Scientist: The target is a DEAD/DEAH box helicase family protein from Streptomyces, possibly just one domain of it. The binder is a nanobody of 119 residues. Numbering simply runs along each chain, not by an antibody scheme.
Target sequence: MVLACGTGKTLIALRAAEALDTRLLLVWCRSRDLIGQWAQAARADGRREPLMAVSSLEAHKHPVLAEAEASSTGSGEYLAYWLAQRAKKNEPATVFVTLDSLLRIEEIQHSVFPAAVFDLAFADEAHRTAGG
Starting nanobody: QVQLVESGGGLVQAGGSLRLSCGASGTISRFAGMGWYRQASGKQRELVASIRSSGLIRYADSVKGRFTISRDNAKNTVYLQMNSLKPEDTAVYYCKAVRIEGSNLDVYWGQGTQVTVSS

The predicted pose of the binder on its target:
Amino acid sequence: MVLACGTGKTLIALRAAEALDTRLLLVWCRSRDLIGQWAQAARADGRREPLMAVSSLEAHKHPVLAEAEASSTGSGEYLAYWLAQRAKKNEPATVFVTLDSLLRIEEIQHSVFPAAVFDLAFADEAHRTAGG
Amino acid sequence: QVQLVESGGGLVQAGGSLRLSCGASGTISRFAGMGWYRQASGKQRELVASIRSSGLIRYADSVKGRFTISRDNAKNTVYLQMNSLKPEDTAVYYCKAVRIEGSNLDVYWGQGTQVTVSS
Repeated sequence: MVLACGTGKTLIALRAAEALDTRLLLVWCRSRDLIGQWAQAARADGRREPLMAVSSLEAHKHPVLAEAEASSTGSGEYLAYWLAQRAKKNEPATVFVTLDSLLRIEEIQHSVFPAAVFDLAFADEAHRTAGG
Repeated sequence: QVQLVESGGGLVQAGGSLRLSCGASGTISRFAGMGWYRQASGKQRELVASIRSSGLIRYADSVKGRFTISRDNAKNTVYLQMNSLKPEDTAVYYCKAVRIEGSNLDVYWGQGTQVTVSS
């Protein structure tokens, strides 16, 4: 399921994910700055699941991601492994990705981004016709 | 307003079966998800099973293989087939439905139906 989320509606989107008993949540962010805002909002709303930023950012060097205790990876292979471990143990997780990182995984690394594994996906720019 | 009505609860001996139903009264709405929760005396309400409009199904570990959730899309009705019932399954069972339209998030709960499994 893919849902559109407009600017300033991050909390409603997180509440919808909770209401749907989402285990594995995907958030497509239009920029790296939004990854930090989403991670911060998730923690401010009391969410404690592992957070993964799919980006070339090193989370420990990015203050907002470090404060949110988020991990990061630029590798599609590692992401798939990390998600499989969570799914195998029925553990919750939330992943943030930018279009740039998705393109890097598919076009440069020749890997398939594992979109089908997620229970729910939000597309931060999808209030228009952007694909899910 | 949408109201959820559960039916099918009752008293059953261990090893028996029950089938719960939950239907929406009022104007029929397409829900993003429906599911069953239960609350035993002195415990917190917990997810039993859920089904999304996409067909995605999730079960609590304690009921996998014994319970089956299904949905009748034409009737906006969700069912819970409960087999091989155990005394630990004794609880009030609540139906939940979630509607998402644009920025509007609506969560509906039923009034609950008692399931009692005797040893």
What does the site look like?

Colleague: It combines a small greasy surface with charged edges. A helix offers I12, R15, A16, A19 and L20, the strands add M1 and L3, and the loops bring the acids D21 and D119 and the basic K9 and R23. In the starting nanobody, K96 in CDR3 forms a salt bridge with target D21 and hydrogen-bonds to the backbone of A19. V98 and L105, also in CDR3, cover A19, L20, R15 and A16. In CDR2, R52 reaches M1, L20, T22 and D119, L56 rests on D119, and R58 hydrogen-bonds to the backbone of D21. Framework Y37 and L47 also contact D21.

Scientist: How solid is all this?

Colleague: Both the structures and the binding outcomes are computed from models of the complex, and nothing has been measured. Each step alters the baseline, meaning the best design so far, and a variant becomes the baseline only if it is predicted to bind better.

Scientist: Start with CDR2. What's the likely effect of R52V/L56R/R58Y?

Colleague: Likely a large loss in predicted binding, so the baseline stays. R52 supplies hydrogen bonds to T22 and to the backbone of L20 and D119, and the model finds no reliable placement for the new trio. A plausible reason is that valine is too short and nonpolar to replace arginine's hydrogen bonds, though three replacements came together.

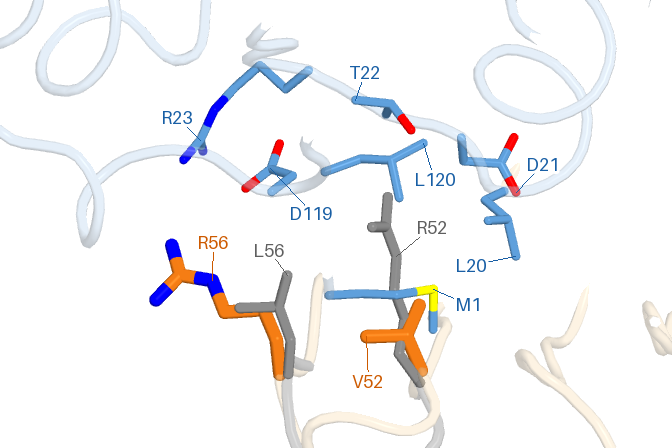
Close-up of R52V and L56R laid onto the earlier pose, with the old side chains gray, the new ones orange and target residues M1, L20, D21, T22, R23, D119 and L120 blue. The close-ups each come from a single predicted structure, whose polar contacts are dashed; the text counts only contacts that most of the models share.

Scientist: Can I order K96R/V107Y, both in CDR3, without worrying about losing binding?

Colleague: No, predicted binding drops sharply, and the baseline is kept. K96 holds D21 and the A19 backbone, while V107 only grazes A19. Arginine keeps the positive charge, yet the modelled interface is no longer trustworthy. Perhaps charge alone is not enough and the bulkier arginine fits poorly, but V107Y may share the blame.

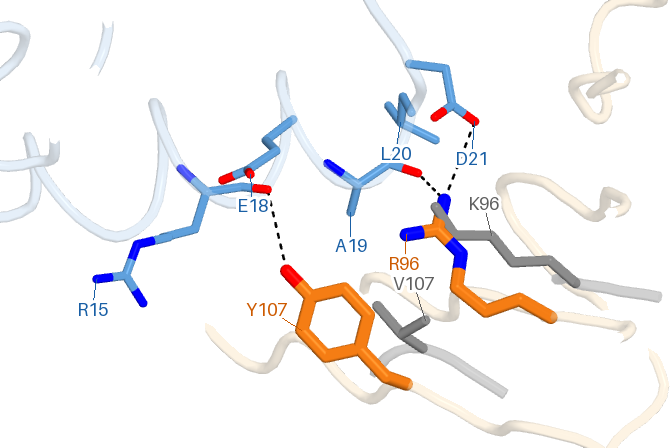
Close-up of K96R and V107Y, with target residues R15, E18, A19, L20 and D21.

Scientist: Is predicted binding to the target diminished in the R30S/F31I variant?

Colleague: No, it is essentially undiminished, but not improved either, so neither replacement is carried forward. Both positions are in CDR1, and neither has a lasting contact with the target before or after. That probably explains why losing a charge at 30 and an aromatic ring at 31 costs so little.

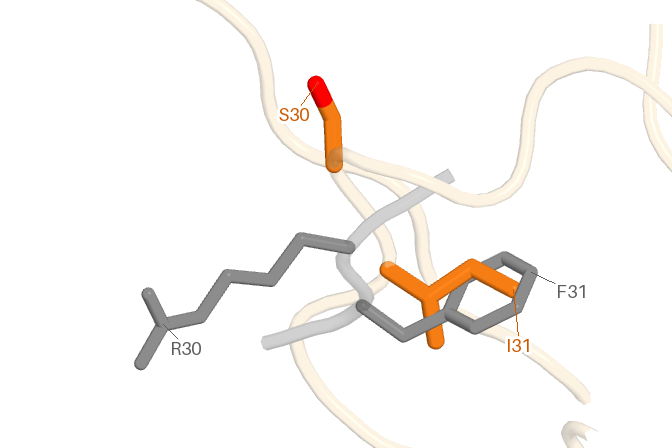
Close-up of R30S and F31I, where no target residue is close enough to be drawn.

Scientist: Tell me whether A32W/K96Y affects how the binder is predicted to bind.

Colleague: It seems to: predicted binding weakens greatly, and the baseline stands. A32, in CDR1, sits against target M1, and K96 again holds D21 and A19. The model can't place either new side chain with confidence. Tyrosine has no positive charge to offer D21, which is a likely factor, though the large tryptophan arrived in the same step.

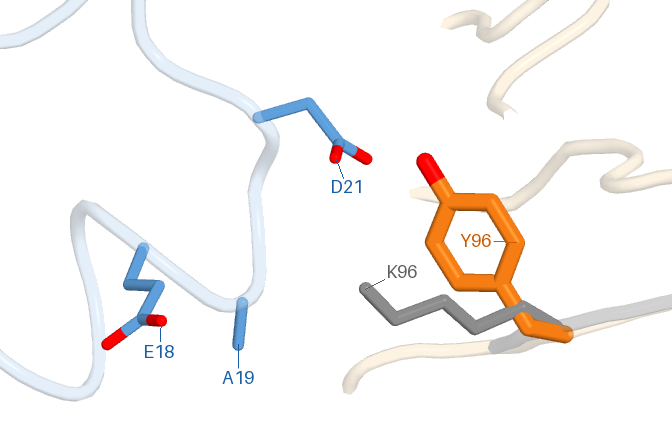
Close-up of K96Y laid onto the earlier pose, with target residues E18, A19 and D21.

Scientist: Does G33E/L56A hurt the binder's predicted binding?

Colleague: Yes, it hurts, though less drastically, and the baseline is unchanged. G33 in CDR1 lightly touches target L20, and L56 rests on D119. The new contacts can't be read reliably. One inference is that glutamate puts a negative charge near the acidic D21, while alanine gives up much of leucine's surface. The step doesn't separate the two.

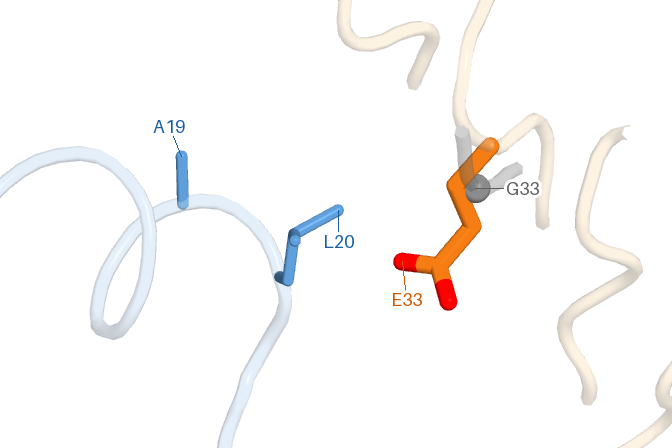
Close-up of G33E, with target residues A19 and L20.

Scientist: What's the likely effect of A32F/L105Y?

Colleague: Likely a large loss in predicted binding, and the baseline remains. L105, in CDR3, lies over R15 and A16 of the target, while A32 meets M1. Both replacements are much bulkier, and the modelled pose becomes unreliable. Crowding is a reasonable guess, but which position matters more is unknown.

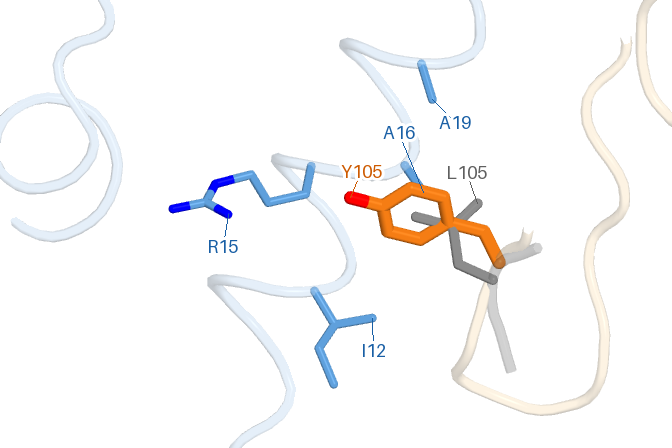
Close-up of L105Y, with target residues I12, R15, A16 and A19.

Scientist: Can I order A32R/L56F/K96S without worrying about losing binding?

Colleague: No, a large drop is predicted, and nothing is carried forward. This step alters the contacts with M1, D119, D21 and A19 all at once, and no dependable arrangement emerges. Serine has no charge to pair with D21, so K96S probably contributes, but the other two can't be cleared.

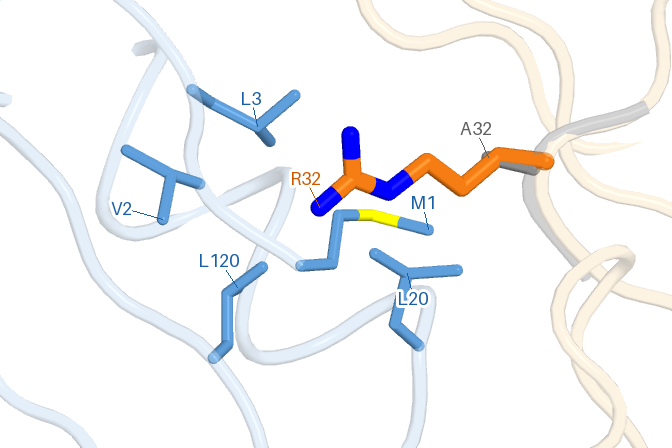
Close-up of A32R laid onto the earlier pose, with target residues M1, V2, L3, L20 and L120.

Scientist: Is predicted binding diminished in the I100P/L105T variant?

Colleague: Yes, greatly diminished, so the baseline holds. I100 in CDR3 lightly touches L3, A16 and L20, next to the patch on R15 and A16 that L105 covers. The new contacts are too uncertain to interpret. Threonine is smaller and more polar than leucine, which may suit this greasy patch less, and proline's rigidity could disturb the loop.

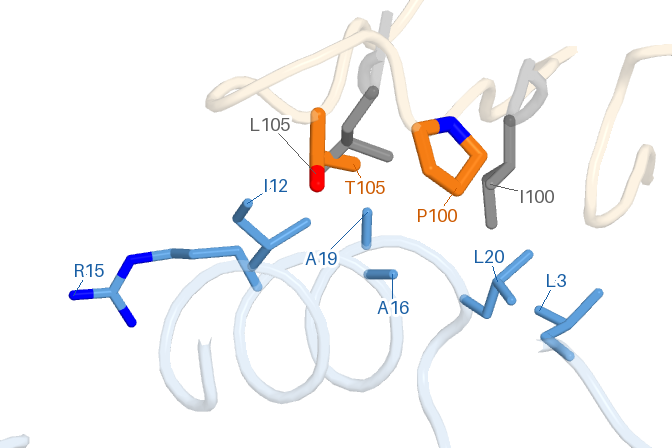
Close-up of L105T and I100P, with target residues L3, I12, R15, A16, A19 and L20.

Scientist: Tell me whether Y59I/V98T affects predicted binding.

Colleague: It seems to: predicted binding improves, and I59 and T98 join the baseline. T98, in CDR3, still covers A19 and L20 and adds a hydrogen bond to the backbone of A19, which valine's nonpolar side chain can't make. I59, in CDR2, only brushes N90, where Y59 had no steady contact. Elsewhere, S50 gains a hydrogen bond to D21 and I100 settles on L20, while R52 loses its bond to the L20 backbone. The new bond at 98 may help, but the replacements weren't tested apart.

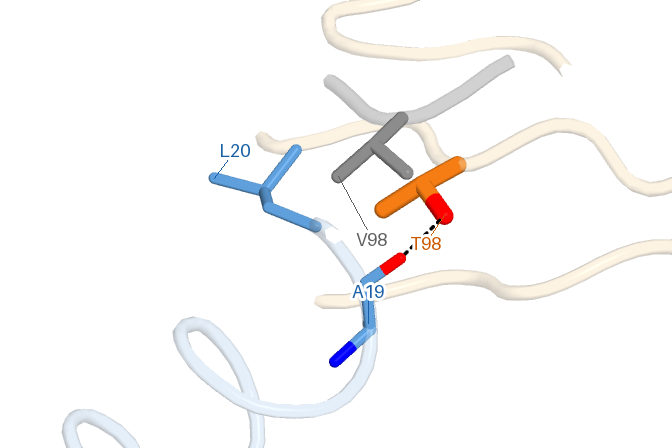
Close-up of V98T, with target residues A19 and L20.

Scientist: Does R52N/S103Y hurt the binder's predicted binding?

Colleague: Yes, it hurts, and the baseline keeps R52 and S103. R52 had been hydrogen-bonding to T22 and the D119 backbone, whereas N52 only rests on M1. In CDR3, S103 barely reached I12, and Y103 now contacts G6 and K9, with a hydrogen bond to the G6 backbone. S50 loses its bond to D21. Asparagine is shorter and uncharged, so lost reach at 52 may outweigh the gains at 103.

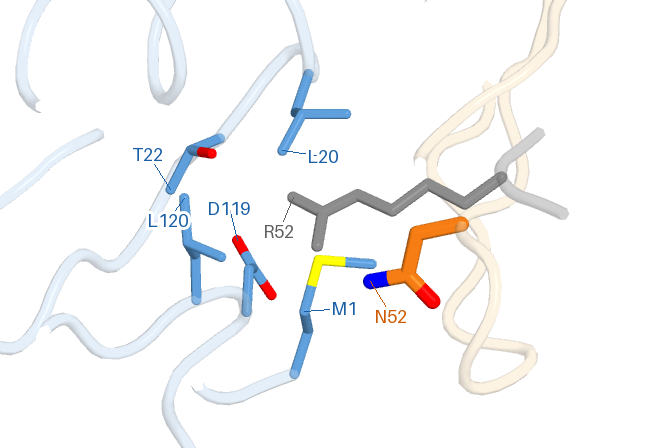
Close-up of R52N, with target residues M1, L20, T22, D119 and L120.

Scientist: What's the likely effect of K96Y/L105F?

Colleague: Likely a large loss in predicted binding, leaving the baseline as it was. K96 still holds D21 and A19, and L105 now covers R15, A16 and A19. With both replaced, the model has no clear answer for the interface. Tyrosine again lacks the charge that pairs with D21, and phenylalanine may be too big or too flat for leucine's place.

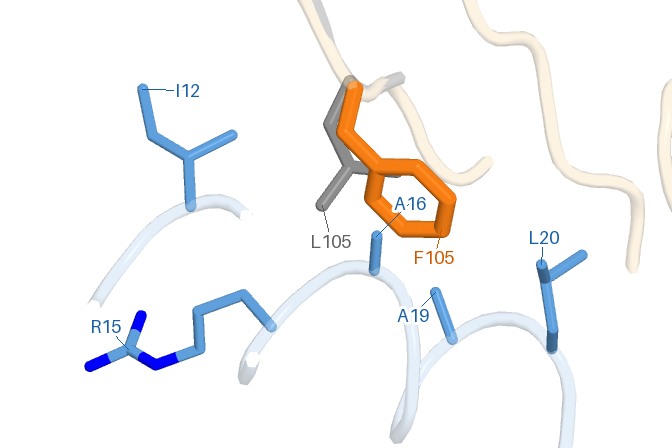
Close-up of L105F laid onto the earlier pose, with target residues I12, R15, A16, A19 and L20.

Scientist: Can I order I59F/T98S without worrying about losing binding?

Colleague: No, predicted binding drops, and the baseline keeps I59 and T98. S98 still hydrogen-bonds to the A19 backbone but loses contact with L20, plausibly because serine lacks threonine's methyl group. F59 gains a hydrogen bond from its own backbone to N90. R52 and K96 pick up bonds to the backbones of L20 and E18, while S50 loses its bond to D21.

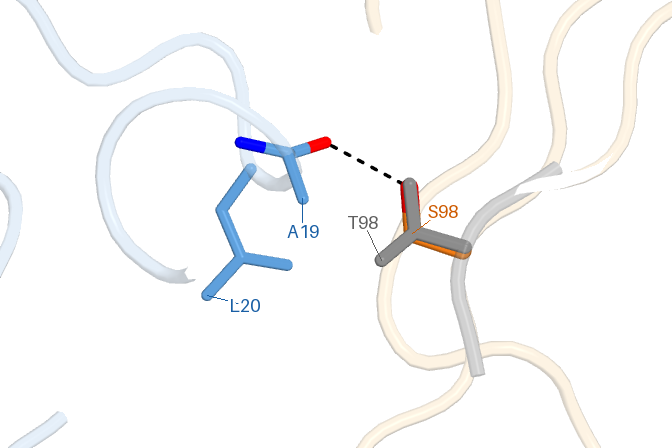
Close-up of T98S, with target residues A19 and L20.

Scientist: Is predicted binding diminished in the A32N/L56S/G102A variant?

Colleague: Yes, diminished, so none of the three is kept. S56 loses the contact L56 had with D119, as expected for a smaller, polar side chain. N32 only grazes M1 and L20, and A102, in CDR3, only grazes K9. R52 trades its bonds to T22 and the D119 backbone for others to the backbones of L20 and D21. I100 gains A16, and K96 no longer rests on A19. The loss can't be pinned on one replacement.

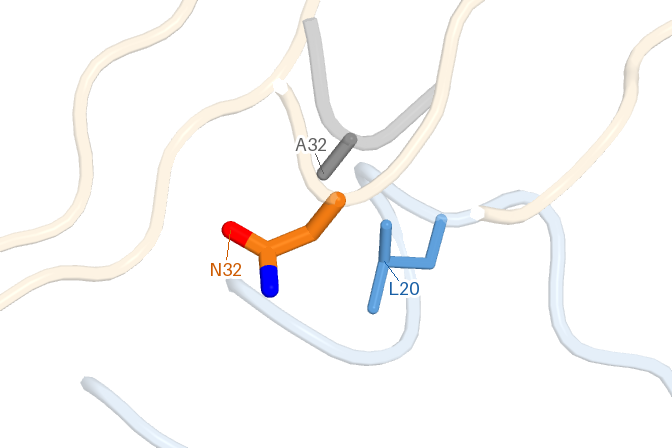
Close-up of A32N, with target residue L20.

Scientist: Tell me whether G33N/S54D/S103Y affects predicted binding.

Colleague: It seems to: predicted binding improves, and all three enter the baseline. G33 only brushed L20, whereas N33 covers it and hydrogen-bonds to D21 and the A19 backbone. Y103 now rests on K9, and D54, in CDR2, has no steady target contact. R52 gains L20 but loses its bond to T22, and T98 loses L20. Asparagine is polar without glutamate's negative charge, which plausibly suits a spot beside D21. Still, the three share the credit.

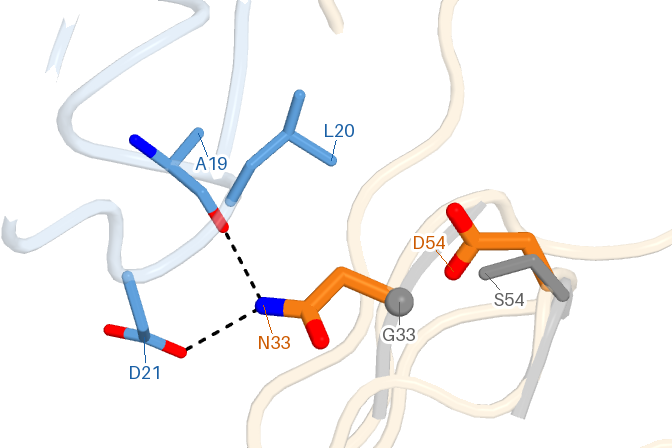
Close-up of G33N and S54D, with target residues A19, L20 and D21.

Scientist: Does S50N/K96A/L105H hurt the binder's predicted binding?

Colleague: Yes, badly, and the baseline is unchanged. S50, in CDR2, hydrogen-bonds to D21, K96 bridges to the same acid, and L105 covers R15, A16 and A19. The variant yields no interface worth interpreting. Alanine removes the charge facing D21, a likely part of the loss, alongside two other disturbances.

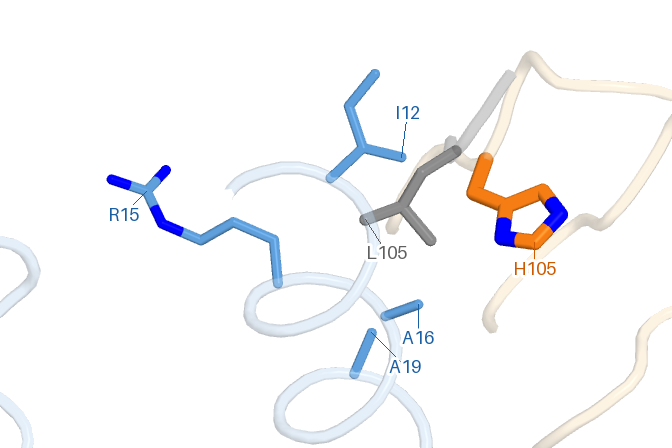
Close-up of L105H laid onto the earlier pose, with target residues I12, R15, A16 and A19.

Scientist: What's the likely effect of L56W/K96R?

Colleague: Likely a large loss in predicted binding, so L56 and K96 stay in the baseline. Their contacts with D119, and with D21 and the A19 backbone, are replaced by an arrangement the model doesn't trust. Again, arginine's positive charge isn't sufficient, perhaps because of its bulk, though tryptophan is also far larger than leucine.

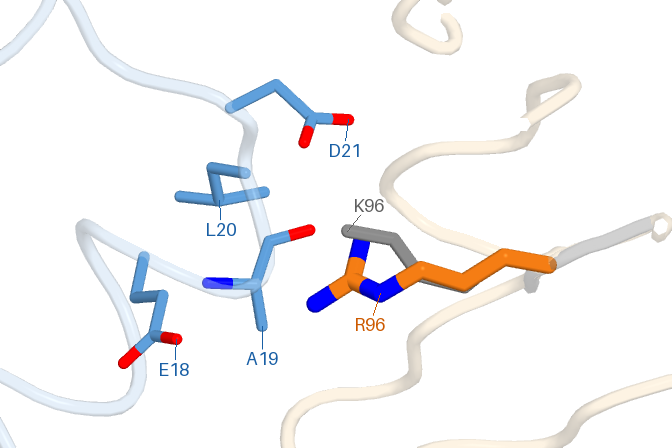
Close-up of K96R laid onto the earlier pose, with target residues E18, A19, L20 and D21.

Scientist: Can I order T98V/I100L without worrying about losing binding?

Colleague: Yes, predicted binding should improve, and V98 and L100 enter the baseline. V98 still covers A19 but gives up threonine's hydrogen bond to its backbone. L100 rests on A16, where I100 had rested on L20, and R52 loses its contact with L20. These contacts don't explain the gain.

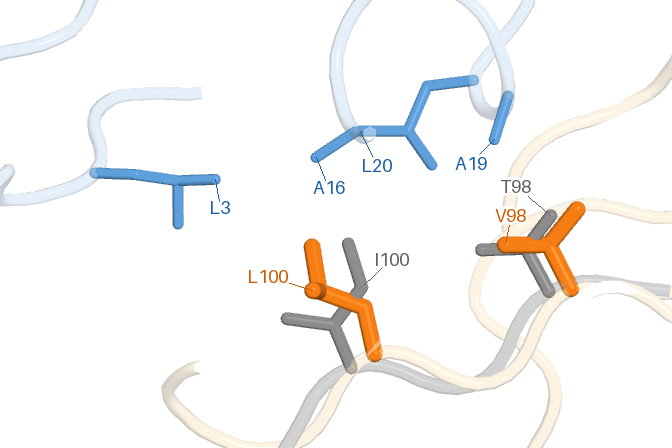
Close-up of I100L and T98V, with target residues L3, A16, A19 and L20.

Scientist: Is predicted binding diminished in the R52M/Y103S variant?

Colleague: Yes, greatly diminished, and the baseline keeps R52 and Y103. M52 covers M1 and L20 but loses arginine's hydrogen bond to the D119 backbone. S103 hydrogen-bonds to K9 but gives up tyrosine's broader contact there and its bond to the G6 backbone. Methionine's greasy chain probably can't stand in for arginine's polar end, though both positions changed.

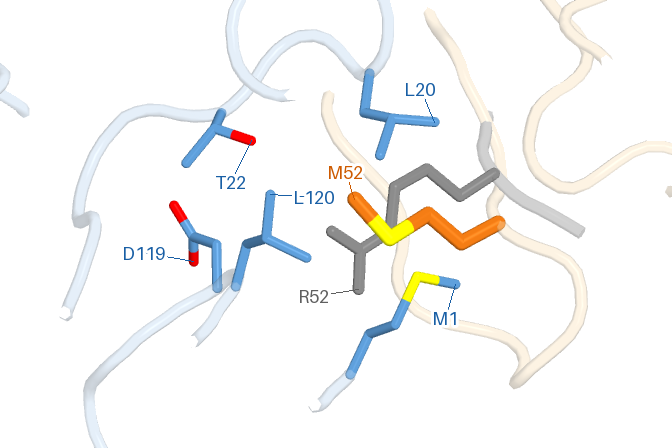
Close-up of R52M, with target residues M1, L20, T22, D119 and L120.

Scientist: So which design comes out best overall?

Colleague: The one carrying G33N, S54D, Y59I, I100L and S103Y relative to the start. Position 98 went to threonine and back to valine. It is predicted to bind far better than the starting nanobody, with only moderate confidence in the modelled interface.
Best design: QVQLVESGGGLVQAGGSLRLSCGASGTISRFANMGWYRQASGKQRELVASIRSDGLIRIADSVKGRFTISRDNAKNTVYLQMNSLKPEDTAVYYCKAVRLEGYNLDVYWGQGTQVTVSS

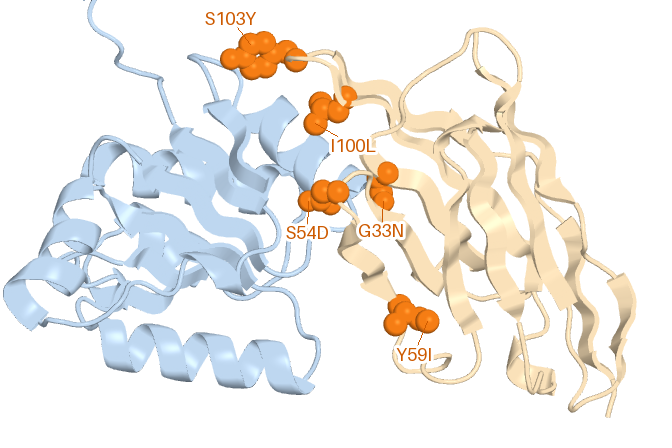
The whole final complex, target pale blue and binder pale orange, with the side chains that differ from the start as orange spheres.

Scientist: What does this target want from a binder?

Colleague: The predictions favor a positive charge facing D21, and specifically lysine at 96. Arginine, tyrosine, serine and alanine there all came with large losses, though always in company. They favor leucine at 105 over R15 and A16, since aromatic, polar and smaller replacements all appeared in large losses. They also favor arginine at 52, which reaches M1 and the D119 backbone, and leucine at 56 against D119. No substitute at either position appeared in a gain.

Around those anchors, 33 seems to suit a small, neutral, polar side chain such as asparagine, and glutamate there is best avoided. Position 98 accepts valine or threonine over A19, with serine less promising. Position 100 favors isoleucine or leucine over proline. Tyrosine at 103 makes good use of G6 and K9, but it also appeared in a loss beside R52N, so it doesn't rescue a weakened 52. Keeping alanine at 32 looks safer than anything larger. Positions 30 and 31 look free to vary. Because nearly every step combined replacements, these are leanings from predictions, and single replacements would be needed to separate them.